# Fitting an antibody to the helices of a histidine kinase domain

How can antibody loops grip a helical surface where oily side chains lie among charged and polar ones? Covering the oily groups is generally favorable, but any polar group buried with them needs a partner to replace its water. Here the target is a bacterial histidine kinase dimerization/phospho-acceptor domain-containing protein, and the binder is an antibody Fv.

Target: SLGELTAGIAHEIQNPLNFVNNFSELNVELIEELKGIRKKVEGDRIQGIGNREQEEEILNDIRENSEKINHHGQRAASIVKGMLQHSRS

Starting design: VH: EVQLQQSGVELVRAGSSVKMSCKASGYYFGIYENNWVKQRPGQGLEWIGYNDLRKDKIAYNEKFKGKTTLTVDKSSSTAYMQLRSLTSEDSAVYFCARSVDVEFFNAMDYWGQGTTLTVSS VL: DIQMTQIPSSLSASLGDRVSISCRASQDIDGYLNWYQQKPDGTIKLLIYFTDELQSGVPSRFSGSGSGTDYSLTISNLEQEDIATYFCQQYEELPWTFGGGTKLEIK

Structure prediction before any mutation:
Amino acid sequence: SLGELTAGIAHEIQNPLNFVNNFSELNVELIEELKGIRKKVEGDRIQGIGNREQEEEILNDIRENSEKINHHGQRAASIVKGMLQHSRS
Amino acid sequence: EVQLQQSGVELVRAGSSVKMSCKASGYYFGIYENNWVKQRPGQGLEWIGYNDLRKDKIAYNEKFKGKTTLTVDKSSSTAYMQLRSLTSEDSAVYFCARSVDVEFFNAMDYWGQGTTLTVSS
Amino acid sequence: DIQMTQIPSSLSASLGDRVSISCRASQDIDGYLNWYQQKPDGTIKLLIYFTDELQSGVPSRFSGSGSGTDYSLTISNLEQEDIATYFCQQYEELPWTFGGGTKLEIK
Repeated sequence: SLGELTAGIAHEIQNPLNFVNNFSELNVELIEELKGIRKKVEGDRIQGIGNREQEEEILNDIRENSEKINHHGQRAASIVKGMLQHSRS
Repeated sequence: EVQLQQSGVELVRAGSSVKMSCKASGYYFGIYENNWVKQRPGQGLEWIGYNDLRKDKIAYNEKFKGKTTLTVDKSSSTAYMQLRSLTSEDSAVYFCARSVDVEFFNAMDYWGQGTTLTVSS
Repeated sequence: DIQMTQIPSSLSASLGDRVSISCRASQDIDGYLNWYQQKPDGTIKLLIYFTDELQSGVPSRFSGSGSGTDYSLTISNLEQEDIATYFCQQYEELPWTFGGGTKLEIK
């Protein structure tokens, strides 16, 4: 049978999930900033260089945050894998 | 590529003021915190304060509140720190560093190269 | 303000050694602790955040541990590039505060 999670093990999984959630939330906020910049460019054709630079910066931030999301997601998966292996022994 | 480029070496007289800069590039300046940190030889690191651009707030270490003024220019992605009434105790290397207010992750993950300030009598 | 006490203030070790640096807070900081490395040229980088989370690009021979008031940084299999000064920093409450630093040298 599958072993049960204890409060201590649940806490260990909670930490990487907190990082996943928090960086995902930041990415949503960054995407909203990006949409605002693109709307401004469509309505005002004056300056493309500064706005393009800001778009690239936001995309880089989203990429970095997504790498942290992947890292912590993999950490959570590793904790679960270790727990399943121990419960079978 | 994230960079924080700080202004150059400052040599100033006691009693005067100085304003140093920290230009950010490679990340969206408006969602992060810009921190300032002082390092005197043999004294370690002291946090001066930050501008939280996401929430449009400033926090100071009380030790520095009467000594420093932290400002930002969002259009140039540049943070500034002014130090006033300079004494020899202000001679140090000053770093800027970015952080973000993400729960469990509020770390200064990128640092500028530092600005050396020497105050002469 | 939360005081951070870092021990030792300096450390001399051989290549391949395992070394540990201690950081004690004056009150419970609930794991809100970062570690930084300052190279001899003065440049500073983040090593570990939230007690034991490795920053991207940091070698796995670095590890962090601790809880409550007591924390440590461990460097296993010491390499020449690890010559640096190491700082802990709490972020449980403002103002953020740093330990006094540990200067690591290779003998």

All structures and outcomes here are computational predictions, with no assay behind them. Binder residues are labelled heavy or light and numbered sequentially along each chain, not by an antibody scheme. Each trial is compared with the reference, the best design so far.

## Trial 1

What does heavy E103->P do in CDR-H3?

Result: Predicted binding is unchanged. Glutamate hydrogen-bonds to target N22 through its backbone, and proline keeps that link while adding packing, so the acidic side chain appears dispensable. Elsewhere, heavy G26 gains a backbone bond to target N60, and heavy Y110 loses its bond to target E64. The starting design remains the reference.

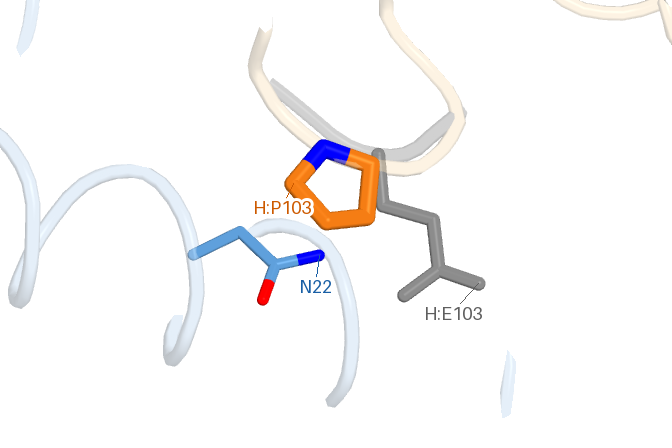
Heavy E103->P beside target N22, with the old side chain gray, the new one orange and target residues blue. Dashes in these pictures mark polar contacts in a single prediction; the text counts only contacts that most of the models share.

## Trial 2

How does heavy F104->Y, which adds a hydroxyl in CDR-H3, fare?

Result: It ranks about level and is not kept. Both rings lie against target N18 and F19, and tyrosine also hydrogen-bonds to N18. The new bond may only repay the cost of taking those polar groups out of water.

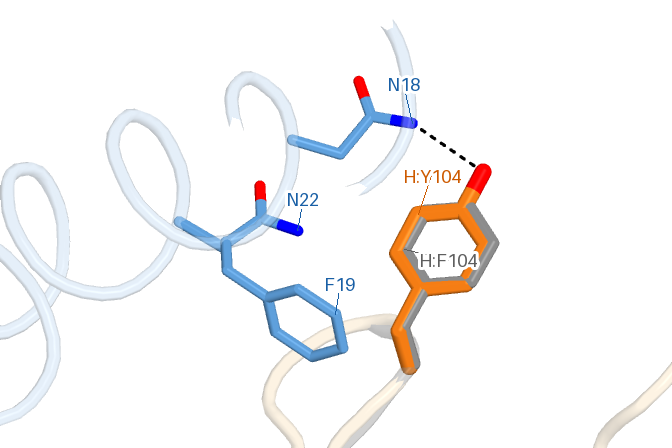
Heavy F104->Y with target N18, F19 and N22.

## Trial 3

Does shortening the acid with heavy E103->D matter?

Result: The prediction hardly moves, and the reference stands. Aspartate retains the backbone hydrogen bond to target N22, as expected for a contact that does not use the side chain.

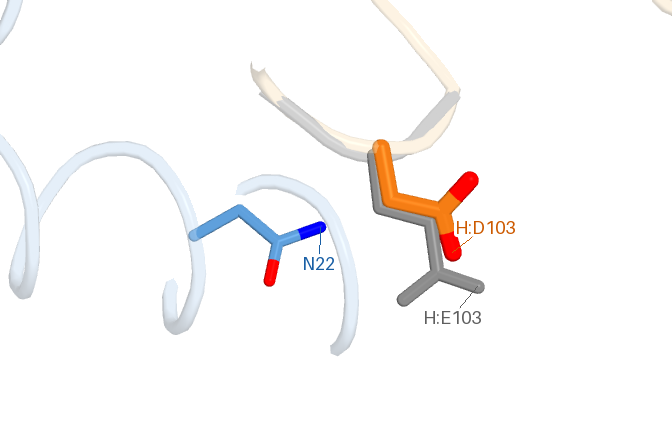
Heavy E103->D near target N22.

## Trial 4

What happens when heavy F104->L, heavy Y110->N and light F50->H are combined?

Result: The variant ties with the reference, which stays. Leucine covers target N18 and F19 as phenylalanine does and also reaches N15. In CDR-L2, histidine preserves the packing on target F19. Asparagine gives up the tyrosine's hydrogen bond to target E64 and finds no lasting partner. Each change may be tolerated, or gains and losses may cancel.

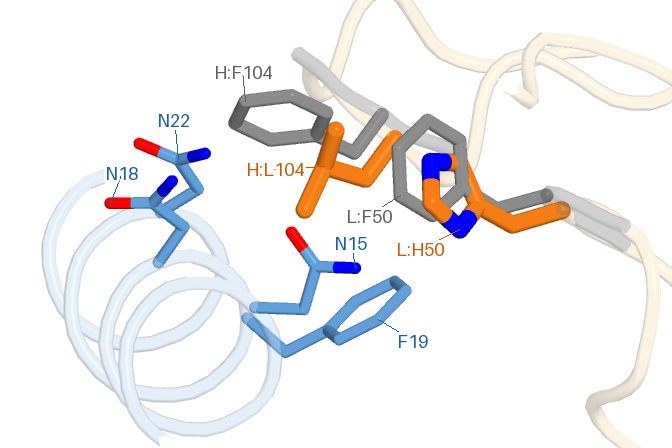
Heavy F104->L and light F50->H with target N15, N18, F19 and N22.

## Trial 5

How do heavy I31->M, heavy F104->Y and heavy F105->Y perform together?

Result: Predicted binding is improved, and this design becomes the reference. In CDR-H1, the longer, flexible methionine keeps isoleucine's contacts with target L26, E29 and L30 and extends to E33. The tyrosines sit as the phenylalanines did, heavy Y104 against target N18 and F19, and heavy Y105 against target F23 and K68. Heavy V102 also picks up target L26.

Broader coverage of the oily patch could explain the gain. Heavy F104->Y is neutral alone, but no single replacement can be credited.

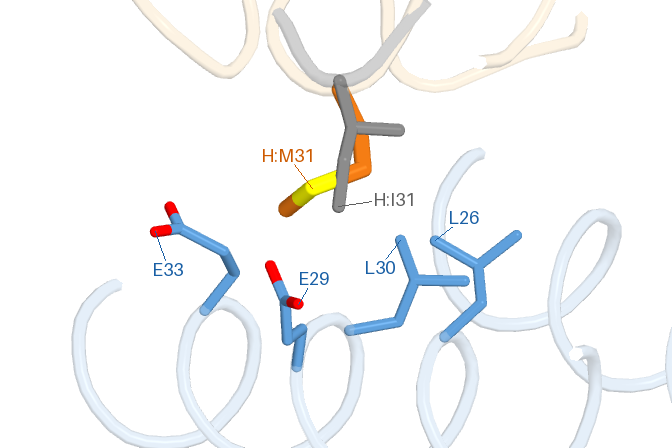
Heavy I31->M with target L26, E29, L30 and E33.

## Trial 6

What follows from removing a framework hydroxyl with light Y49->F?

Result: The replacement is predicted to destabilize the complex and is dropped. The ring still rests on target F19 but cannot hydrogen-bond to target H72. Light F50 also loses target F19, and heavy R98 and Y110 both lose target E64. The hydroxyl may therefore help seat the whole Fv.

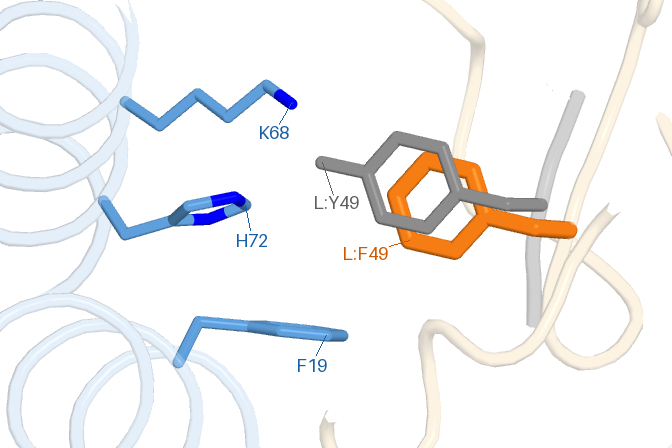
Light Y49->F with target F19, K68 and H72.

## Trial 7

What is the effect of adding a charge to CDR-L2 with light Q55->E?

Result: The rank is much the same, so glutamine stays. Its hydrogen bond to target K68 becomes a salt bridge, and heavy Y105 gains contact with target F19. The stronger attraction is perhaps offset by the cost of stripping water from a charge.

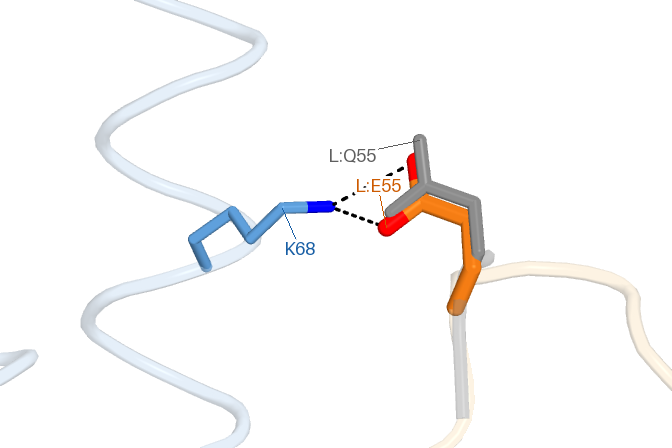
Light Q55->E beside target K68.

## Trial 8

How does light E53->D, also in CDR-L2, compare?

Result: It comes out even in the prediction and is not adopted. Both acids touch target F19 and form a salt bridge with R75, and aspartate also contacts H72. Either length seems able to deliver the charge.

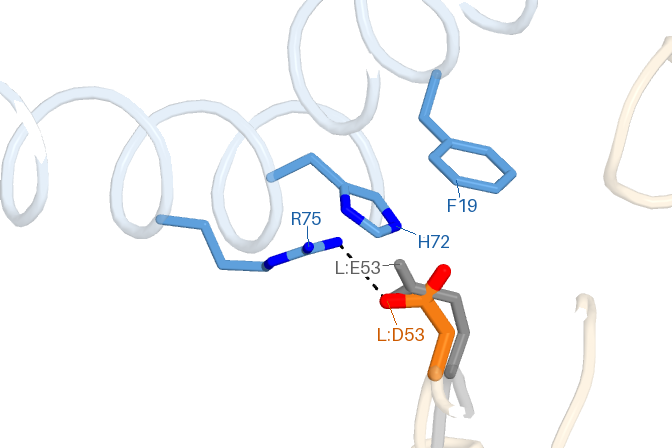
Light E53->D with target F19, H72 and R75.

## Trial 9

What do heavy Y27->H, heavy Y105->D and heavy Y110->R do as a set?

Result: The set ranks lower and is discarded. In CDR-H1, histidine only grazes target E57 and D61, as tyrosine did. Aspartate replaces ring packing on target K68 with a salt bridge, but lays its charge against target F19 and F23. Arginine fails to keep the hydrogen bond to target E64.

Heavy Y28 gains target L30, while heavy V102 loses target L26 and light Q55 loses target K68. A carboxylate against aromatic rings is a plausible cost, though this trial does not isolate it.

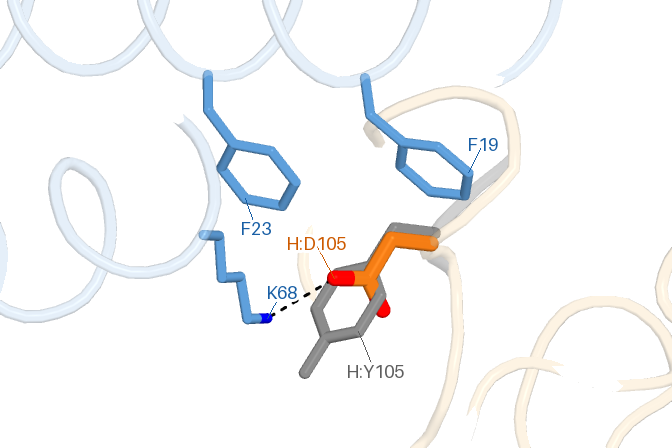
Heavy Y105->D with target F19, F23 and K68.

## Trial 10

Where does heavy Y105->M place on its own?

Result: It comes out behind in the prediction, so tyrosine stays. Methionine still meets target F23 but, unlike tyrosine, misses K68. Being hydrophobic is apparently insufficient here, and a broad, rigid ring may fit better.

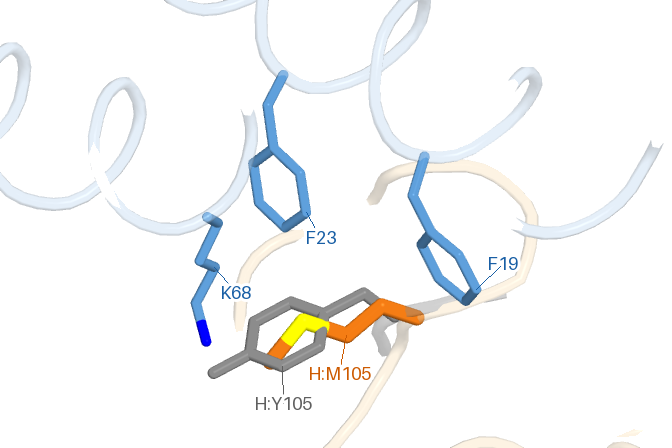
Heavy Y105->M with target F19, F23 and K68.

## Trial 11

What does an extra carbon in CDR-H3, heavy V102->L, bring about?

Result: It is predicted to stabilize the complex, giving a new reference. Leucine keeps valine's contacts with target N22 and F23 but loses L26. Heavy Y104 now packs against target N22 and takes over the backbone hydrogen bond from heavy E103, while heavy Y105 loses target K68. The loop may settle more snugly around the larger residue, although the contacts alone do not establish why it is favored.

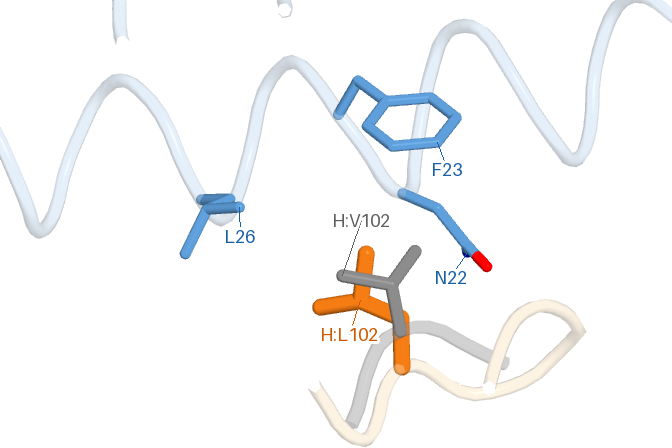
Heavy V102->L with target N22, F23 and L26.

## Trial 12

How does the combination of heavy Y28->A, heavy M31->K and light Q55->Y fare?

Result: Predicted binding is sharply reduced, and the reference holds. Heavy Y28 in CDR-H1 hydrogen-bonds to target E33 and lies across E33, I37, Q54, E57 and I58, whereas alanine keeps only the backbone bond to target D61. Lysine forms a salt bridge with target E33 but abandons methionine's contacts with L26 and E29. Light Y55 loses the hydrogen bond to target K68, and heavy R98 parts from target E64.

Small gains at heavy G26 and Y32 do not compensate. Losing the heavy Y28 ring is a likely contributor, but the causes cannot be separated.

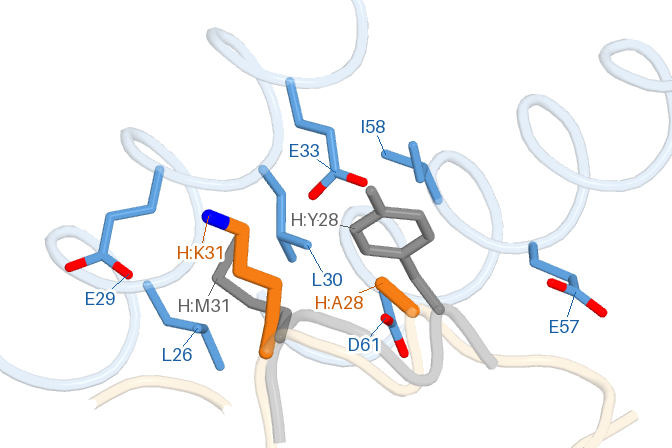
Heavy Y28->A and heavy M31->K with target L26, E29, L30, E33, E57, I58 and D61.

## Trial 13

What happens with a positive charge from heavy Y105->R?

Result: The design ranks far worse and is set aside. The binder adopts a different pose: instead of lying on target F23, this residue sits among target E29, E32 and E33, with a salt bridge to E29 and a backbone bond to E33. Arginine probably suits the original site, near aromatic F23 and positive K68, poorly.

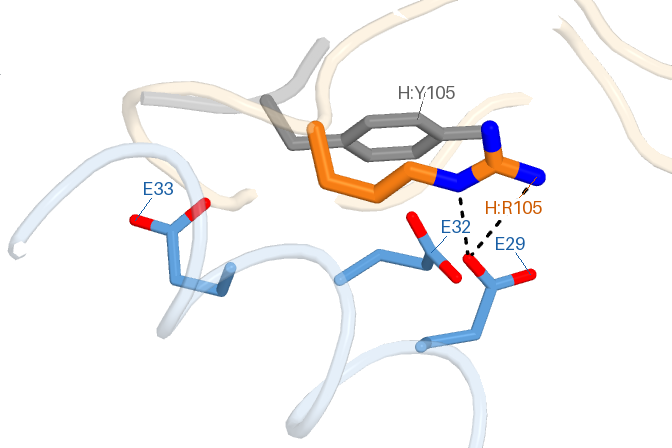
Heavy Y105->R with target E29, E32 and E33, the old binder laid onto the new pose.

## Trial 14

How does heavy E103->D behave in the current reference?

Result: Predicted binding is essentially unchanged, and glutamate stays. Either acid only brushes target N22. Heavy L102 gains a backbone bond to target N22 and contact with L26, without any evident benefit.

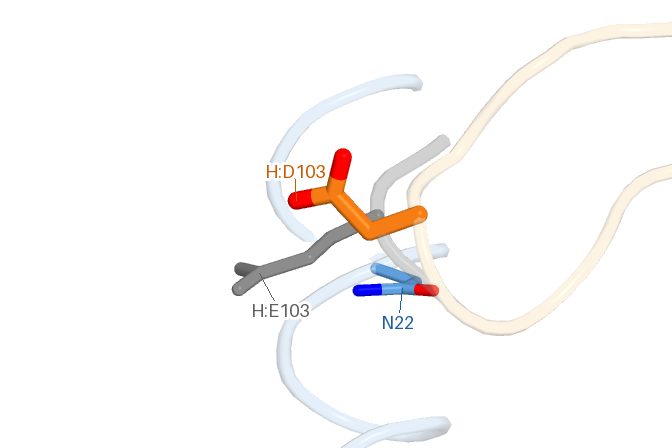
Heavy E103->D near target N22.

## Trial 15

What comes of heavy R98->A, heavy E103->I and heavy Y104->H, all in CDR-H3?

Result: The variant falls far behind in the prediction and is not kept. It has no reliable placement, so its contacts cannot be read. Alanine cannot make arginine's salt bridge to target E64, and histidine is smaller and more polar than the tyrosine covering target N18, F19 and N22. Isoleucine replaces a residue with little contact. Any of these might also disturb the loop's shape.

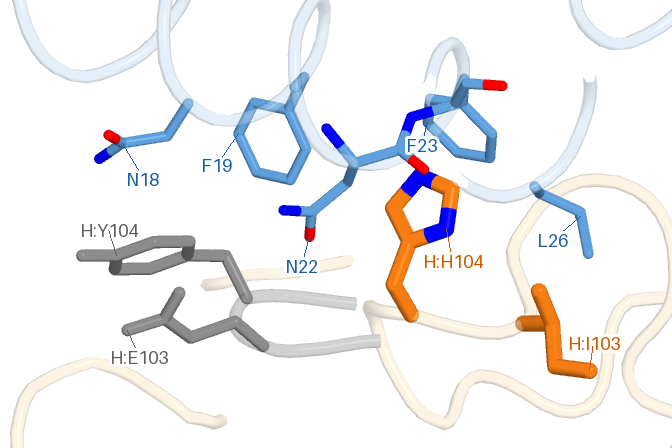
Heavy Y104->H and heavy E103->I with target N18, F19, N22, F23 and L26, the variant laid onto the earlier pose.

## Trial 16

How do heavy M31->Q, heavy Y110->L and light F50->Y compare with the reference?

Result: Together they rank lower and are dropped. Glutamine hydrogen-bonds to target E29 but keeps only L30 from methionine's packing. Leucine loses tyrosine's bond and packing with target E64, and heavy R98 loses its salt bridge there. Light Y50 covers target F19 as before. Thinner hydrophobic coverage and the release of target E64 could both contribute.

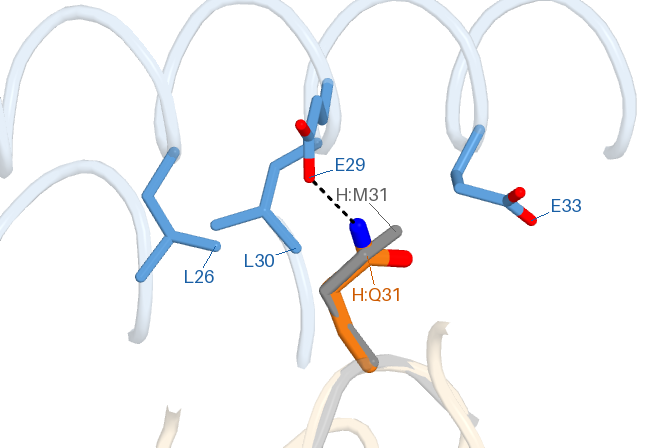
Heavy M31->Q with target L26, E29, L30 and E33.

## What this target wants

The best design is the reference from trial 11, carrying heavy I31->M, V102->L, F104->Y and F105->Y. It ranks higher than the start, and its interface is predicted with moderate confidence.

Final design: VH: EVQLQQSGVELVRAGSSVKMSCKASGYYFGMYENNWVKQRPGQGLEWIGYNDLRKDKIAYNEKFKGKTTLTVDKSSSTAYMQLRSLTSEDSAVYFCARSVDLEYYNAMDYWGQGTTLTVSS VL: DIQMTQIPSSLSASLGDRVSISCRASQDIDGYLNWYQQKPDGTIKLLIYFTDELQSGVPSRFSGSGSGTDYSLTISNLEQEDIATYFCQQYEELPWTFGGGTKLEIK

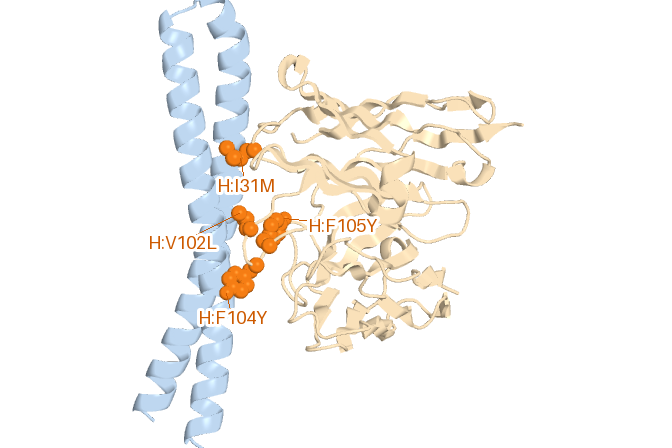
The final complex, target pale blue and binder pale orange, with side chains that differ from the start as orange spheres.

The predictions favor uncharged cover for target F19, F23, L26 and L30: an aromatic ring at heavy 105, leucine at heavy 102, and a bulky residue at heavy 104. Methionine at heavy 31 and tyrosine at heavy 28, which reaches target I37 and I58, also seem worth keeping, though they are tested only in combinations.

Around this patch, the modelled interface pairs the light Y49 hydroxyl with target H72, heavy R54 with target E29, heavy R98 and Y110 with target E64, and an acid at light 53 with target R75. Light 55 accepts glutamine or glutamate opposite target K68, and heavy 103 tolerates either acid or proline.

The predictions argue against methionine or a charge at heavy 105, against removing the light Y49 hydroxyl, and against trading broad packing for a new polar contact.